User: The target is a PadR family transcriptional regulator: MKVTHSLALVALAMIQMNQEGDGYIWGYQLTKRSGVRSGVLYPQLDRMLAEGWLEDHWEERAADQKRPARRYYTLTDEGRIELGAVAHRVNTEPRFASMKGVFA
The starting minibinder is: MSEELDRVVREARENPLSTEALQRLIRFMTRSLAALRAKGEAGDERAARKAVELLAIKVKIYEYIDSENPDVEDFERYLRILTAILRSNQ

Modelled complex:
């Protein structure tokens, strides 16, 4: 998969989110955390799912809940490797200089 | 397609918070998008336009699912748009 600006932003956000807790990457937080608008974000997530980098999950709903079950993602072993490679390129390539340190 | 479209949309409309209904809707849209893109790559210009429209509405449906304040009325509108896209001229 080609490393675009949007993939770089999504990858950095996911790496940070994966480190912050139980390894669950919550879908409802991704536009804010990545800074990538949903019109670009969701197609990117679909590609990552198709590549086998992510698995998607749905939280159980309470019977009286007024919203759909929250979705979350987990990184596969391949996903961890591939996102690590993206993060490395962000840290070493000049075209990503504006992103460096944002997720430090 | 027409019979599956009607069933999937009806289940989602009647059960807008149901994980199962929403999962079936997403899987249906994903398969439909792949089929339209394949036809578009083969030269079917109408299928290519429908694929663009379907992707846009799929994004809106994801936004509904992930919203902190989901609006069922917006979701019902998205389902009508989905139906119109997939039924037009076939």
């Amino acid at each position: 998969m080609k490393v675009t600006h949007s993939l770089a932003l999504v990858a950095l956000a996911m790496i940070q989110m994966n480190q912050e807790g139980d390894g669950y990457i919550w879908g409802y937080q991704l536009t804010k955390r990545s800074g990538v608008r949903s019109g670009v974000l969701y197609p990117q997530l679909d590609r990552m799912l198709a590549e086998g980098w992510l698995e998607d999950h749905w939280e159980e709903r309470a019977a009286d809940q007024k919203r759909p079950a929250r979705r979350y993602y987990t990184l596969t072993d391949e996903g961890r490797i591939e996102l690590g490679a993206v993060a490395h390129r962000v840290n070493t390539e000049p075209r990503f200089a504006s992103m460096k340190g944002v997720f430090a | 397609m027409s019979e599956e479209l009607d069933r999937v949309v009806r289940e989602a409309r009647e059960n807008p918070l149901s994980t199962e209904a929403l999962q079936r809707l997403i899987r249906f849209m994903t398969r439909s998008l792949a089929a339209l893109r394949a036809k578009g790559e083969a030269g079917d210009e109408r299928a290519a336009r429908k694929a663009v429209e379907l992707l846009a509405i799929k994004v809106k449906i994801y936004e509904y699912i992930d919203s902190e304040n989901p609006d069922v009325e917006d979701f019902e509108r998205y389902l009508r748009i989905l139906t119109a896209i997939l039924r037009s001229n076939q």
Where do they meet?

Advisor: The binder's second and third helices and nearby loops cover the target's helical residues Tyr28, Ser38, Gly39, Tyr42, Pro43 and Asp46, its strand residues Trp58 and Arg71, and its loop around Arg67 and Pro68. All structures and outcomes here are computed, and none is measured.

User: What do the binder mutations V59D and Y62R do?

Advisor: The modelled interaction gets far weaker, with no reliable pose. On the third helix, Val59 rests against the target's Ser38, Gly39, Tyr42 and Pro43, while Tyr62 lies against its Tyr42 and Arg71 and hydrogen-bonds to its Asp46. Charges probably suit these packed positions poorly.

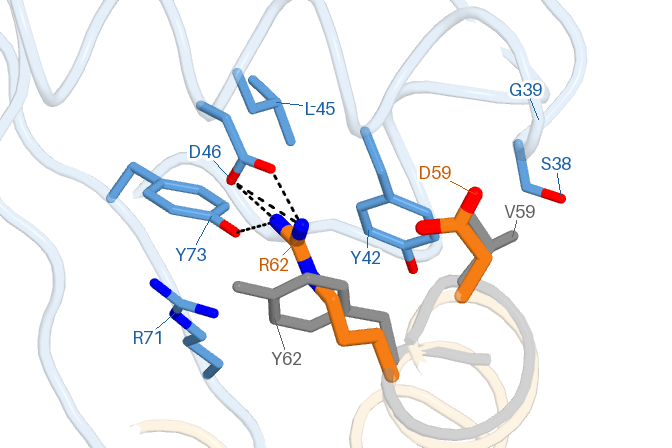
V59D and Y62R near target Tyr42, Asp46 and Arg71, with old side chains gray, new ones orange and target residues blue. Only one of the repeated predictions is pictured each time, with dashes for its possible hydrogen bonds; the text counts only contacts that most of the models share.

User: How about L17V, K58V, Y62F and E63D?

Advisor: This mutant badly underperforms in silico and has no convincing placement. Val58 cannot keep the salt bridge to target Asp46, and Phe62 lacks the hydroxyl that bonds to it. Shorter side chains at 17 and 63 may also fall short of the target's loop and Ser38.

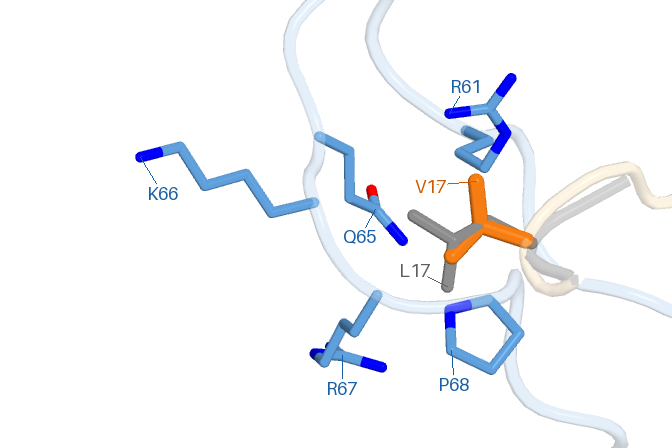
L17V beside target Lys66, Arg67 and Pro68.

User: And P16A, I26M, V59I and E68R?

Advisor: The modelled interaction weakens. Ile59 keeps valine's partners, Met26 adds target Arg71, Arg68 settles against target Tyr28, and Ala16 remains peripheral. However, binder Tyr62 loses its hold on target Asp46 and Arg71, which may outweigh the gains.

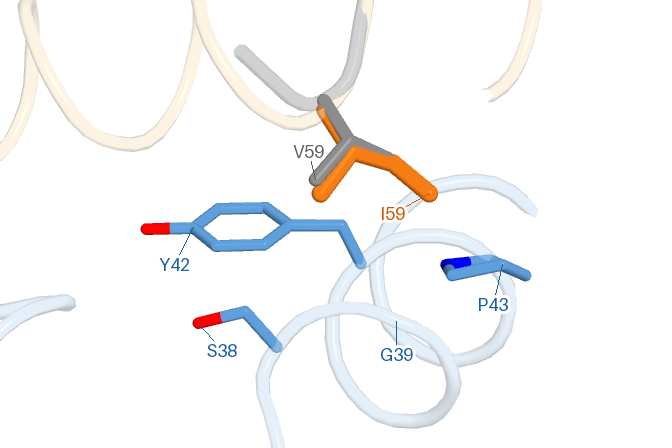
V59I with target Ser38, Gly39, Tyr42 and Pro43.

User: What happens with E63R, D66K and P70D?

Advisor: In silico it underperforms heavily, leaving the pose uncertain. Binder Glu63 hydrogen-bonds to target Ser38, and Asp66 bonds to target Tyr42 and pairs with Arg71. Reversing their charges plausibly brings repulsion from this arginine-rich surface. The proline against the target's loop is gone too.

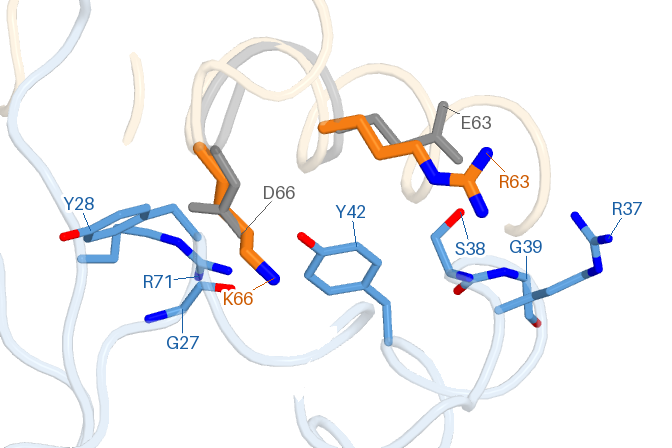
D66K and E63R laid onto the earlier pose, near target Ser38, Tyr42 and Arg71.

User: What about E3P, L17W, E20P and S67A?

Advisor: The modelled interaction gets stronger, and this becomes the working design. The pose shifts: in the binder's loop, Trp17 meets target Ala63 and Lys66, where leucine met Lys66, Arg67 and Pro68. Binder Asp66 gains a hydrogen bond to target Tyr73, and Glu68 reaches target Tyr28. Ala67 only grazes the target, and neither new proline makes lasting contact. The broad indole may help, but no mutation is tested alone.

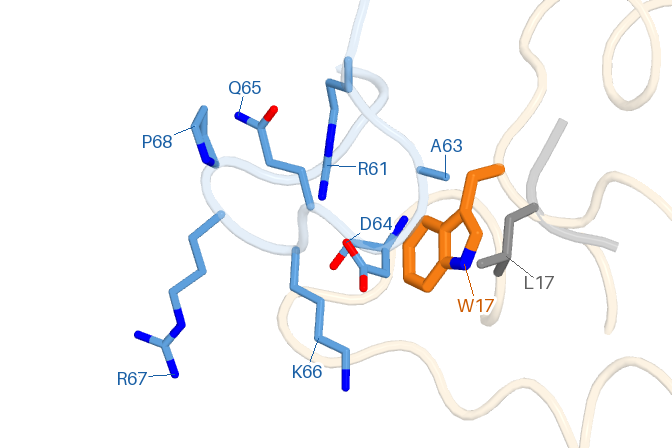
L17W beside target Ala63, Lys66, Arg67 and Pro68.

User: How do L22K and Q23L fare?

Advisor: They underperform by a wide margin in silico, with no dependable pose. Both second-helix positions lie against target Trp58. Lys22 would put a charge by that ring, and Leu23 removes a polar group, so either could be responsible.

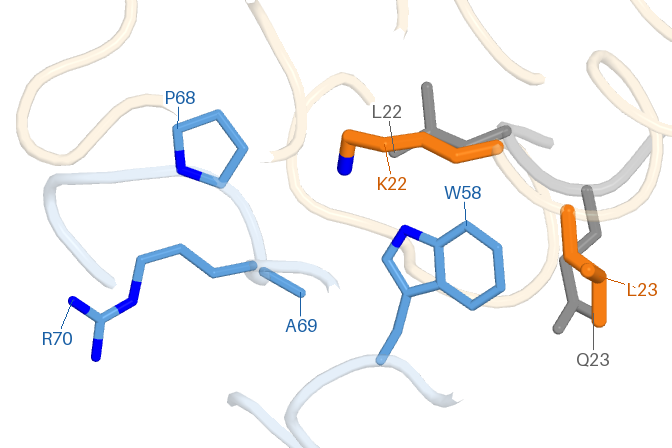
L22K and Q23L near target Trp58 and Pro68.

User: And Q23N, I26Q, E63I and D66G?

Advisor: A much weaker modelled interaction results, without a settled pose. Asn23 and Gln26 offer target Trp58 less nonpolar surface. Ile63 cannot hydrogen-bond to target Ser38, and Gly66 has no side chain for target Tyr42, Arg71 or Tyr73.

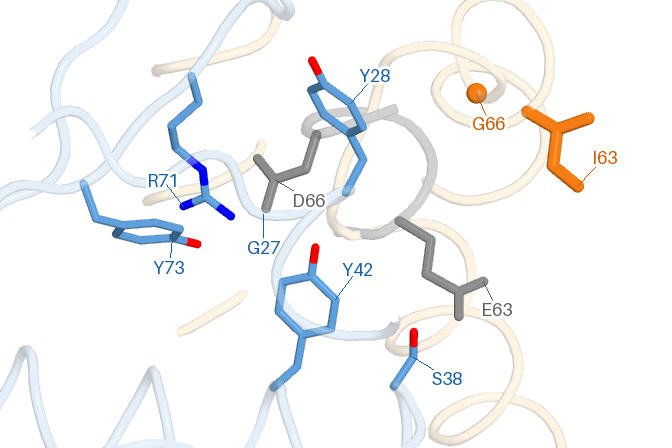
D66G and E63I laid onto the earlier pose, near target Ser38, Tyr42, Arg71 and Tyr73.

User: What comes of Y62E, D66P, E68P and N69L?

Advisor: The mutant underperforms severely in silico and finds no trustworthy pose. Glu62 would face target Asp46 with a like charge, while Pro66 removes a bonding carboxylate and may distort the helix. Pro68 gives up a salt bridge to target Arg67; position 69 has no lasting contact to lose.

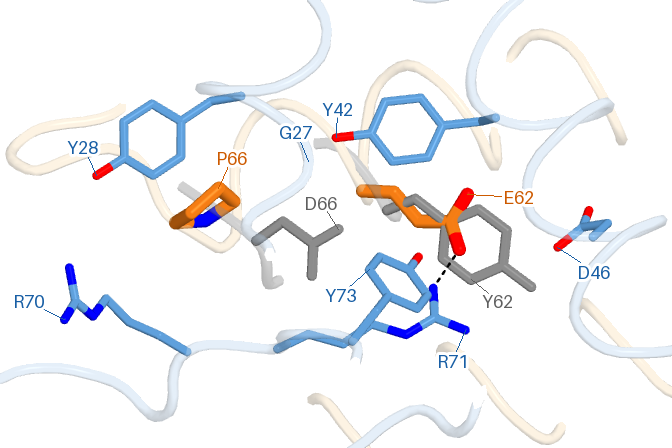
D66P and Y62E near target Tyr42, Asp46 and Arg71.

User: What do Q23E and K58M do?

Advisor: They make the modelled interaction far weaker. Glu23 adds a hydrogen bond to target Trp58, but neutral Met58 loses the salt bridge to target Asp46, and binder Tyr62 loses its hydrogen bond there too. Leaving that aspartate without these partners is the likelier cost.

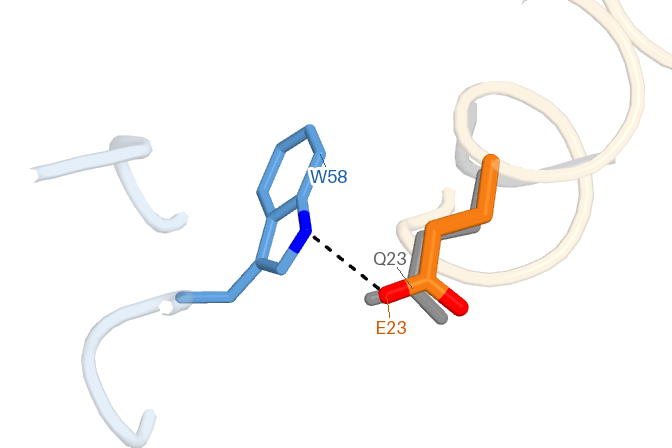
Q23E beside target Trp58.

User: How about A67I and E68Y?

Advisor: This pair markedly underperforms in silico. In the loop after the third helix, Ile67 gains packing with target Tyr28 and Tyr42. Tyr68 still touches target Arg67 but loses the salt bridge and the Tyr28 contact. Added bulk may fit this edge poorly, though the contacts leave the size of the drop unexplained.

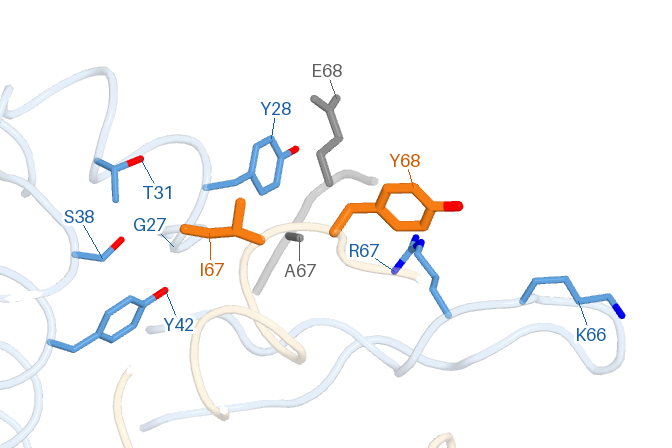
E68Y and A67I near target Tyr28, Tyr42 and Arg67.

User: And Q23E with T30R and A48G?

Advisor: The modelled interaction gets weaker. The pose shifts, with Glu23 bonding to target Trp58 and Arg71. Arg30 pairs with target Asp46 and Asp56 but sits close to positive Arg71, which loses its salt bridge to binder Asp66. That rearrangement may be the cost. Gly48 stays off the interface.

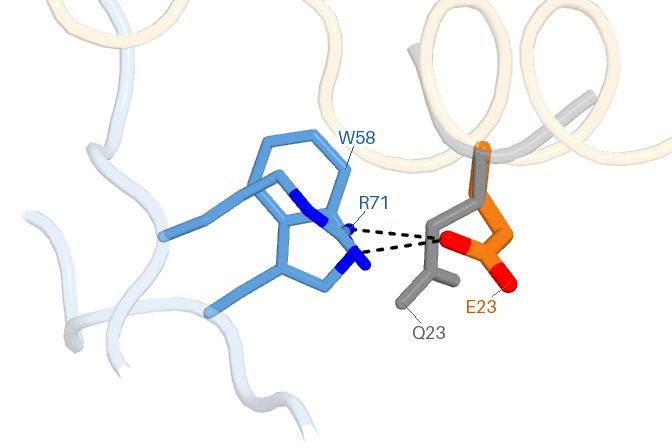
Q23E with target Trp58 and Arg71.

User: What happens with W17M and T19R?

Advisor: Together they strongly underperform in silico. Met17 lies along the target's loop and makes a backbone hydrogen bond to its Arg61, while Arg19, like threonine, touches target Trp58. The contacts do not explain the drop, though a positive charge near the basic loop could contribute.

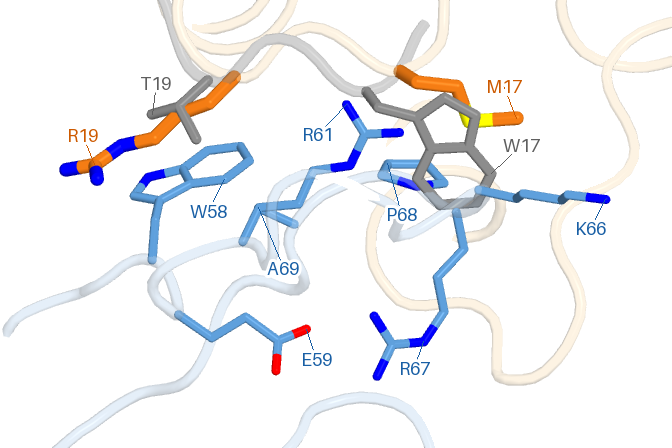
W17M and T19R near target Trp58, Arg61, Lys66 and Arg67.

User: What about K58R, E63L and E68D?

Advisor: The modelled interaction is much weaker. Arg58 keeps the salt bridge to target Asp46, though binder Tyr62 stops packing there. Leu63 touches target Ser38 and Tyr42 but forfeits the hydrogen bond, and Asp68 switches from target Arg67 to Arg70. The lost Ser38 bond and the bulkier arginine are both suspects.

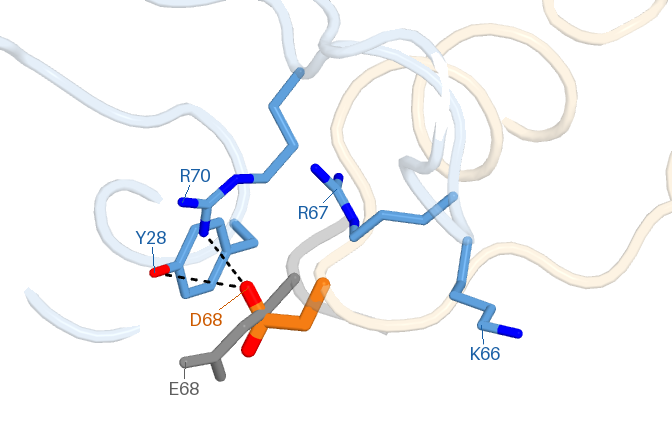
E68D near target Tyr28, Arg67 and Arg70.

User: How do Q23E, E68P and D71S fare?

Advisor: They outperform the working design in silico and are carried forward. As the pose shifts, Glu23 hydrogen-bonds to target Trp58, binder Trp17 gains target Arg67 and a backbone bond to Arg61, and Ile26 reaches target Arg71. Binder Pro68 only brushes the target and Ser71 makes no stable contact, so the salt bridge at 68 appears dispensable. Q23E and E68P also occur in weaker mutants, so their companions seem to matter.

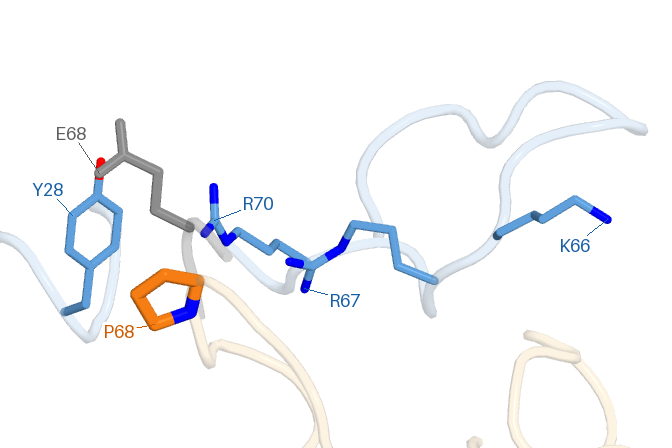
E68P near target Tyr28, Arg67 and Arg70.

User: And A48G with L55T?

Advisor: The modelled interaction strengthens, making this the working design. On the third helix, Thr55 only skims target Pro43, where leucine packed, and Gly48 remains clear of the target. Binder Asp66 gains contact with target Tyr28. A smaller residue at 55 may let the helix settle, but the contacts explain little.

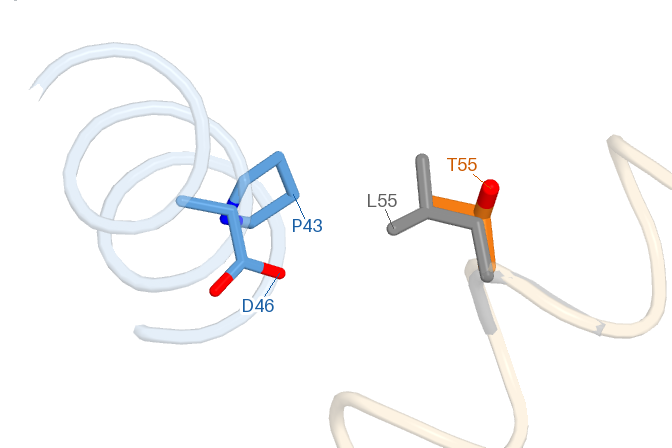
L55T beside target Pro43 and Asp46.

User: What do L22Y, K58R and I65L do?

Advisor: They cause a steep underperformance in silico. Tyr22 keeps leucine's partners, and Arg58 still pairs with target Asp46, but binder Tyr62 loses its contacts with that aspartate. Leu65 stops packing against target Arg71, and its backbone bond moves there from target Arg67. Both K58R mutants disturb Tyr62, hinting that arginine crowds it.

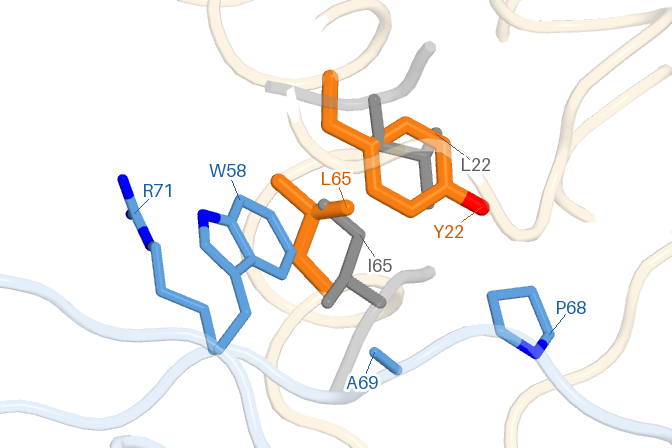
I65L and L22Y near target Trp58, Pro68 and Arg71.

User: How about E23D, K58N and P70L?

Advisor: The modelled interaction becomes far weaker. Asp23 touches and hydrogen-bonds to target Trp58, but short, neutral Asn58 loses target Asp46, as does the hydrogen bond from binder Tyr62. Leu70 drops proline's contacts with target Arg67 and Pro68. Either loss could matter.

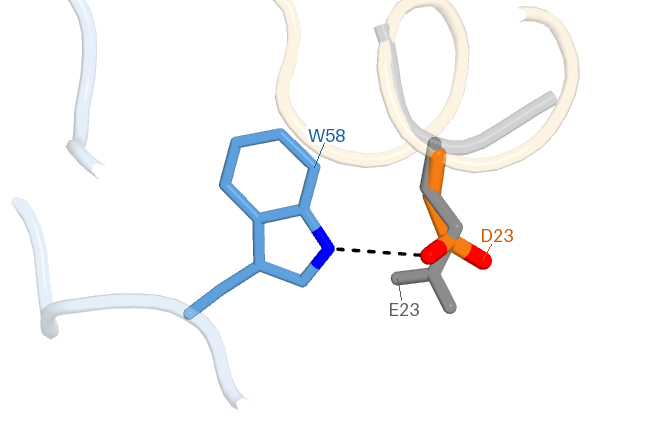
E23D beside target Trp58.

User: Which design comes out best overall?

Advisor: The one carrying E3P, L17W, E20P, Q23E, A48G, L55T, S67A, E68P and D71S. It far outperforms the start in silico, with a confidently predicted interface.
Its sequence is: MSPELDRVVREARENPWSTPALERLIRFMTRSLAALRAKGEAGDERAGRKAVELTAIKVKIYEYIDAPNPSVEDFERYLRILTAILRSNQ

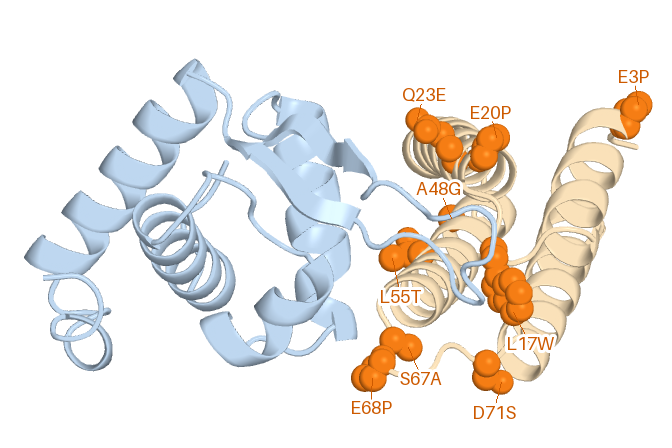
The whole final complex, with the target pale blue, the binder pale orange and side chains that differ from the start as orange spheres.

User: What does this target want from a binder?

Advisor: The predictions favor Lys58 and Tyr62 on the binder, giving target Asp46 a positive charge and a hydroxyl while the ring packs against target Tyr42 and Arg71. They favor a compact, nonpolar Val59 over target Gly39 and Pro43, and carboxylates at 63 and 66 for target Ser38 and Tyr42.

Target Trp58 is best covered by the binder's aliphatic Leu22, Ile26 and Ile65, edged by Thr19 and Glu23. The target's loop suits the rings of binder Trp17, Tyr64 and Pro70, along with backbone hydrogen bonds from Trp17, Ile65 and Ala67.

The predictions argue against replacing binder Lys58, even with arginine, placing charges in the packed center, adding positive residues near target Arg71, or enlarging positions 67 and 68. Because every mutant combines mutations, these preferences remain inferences.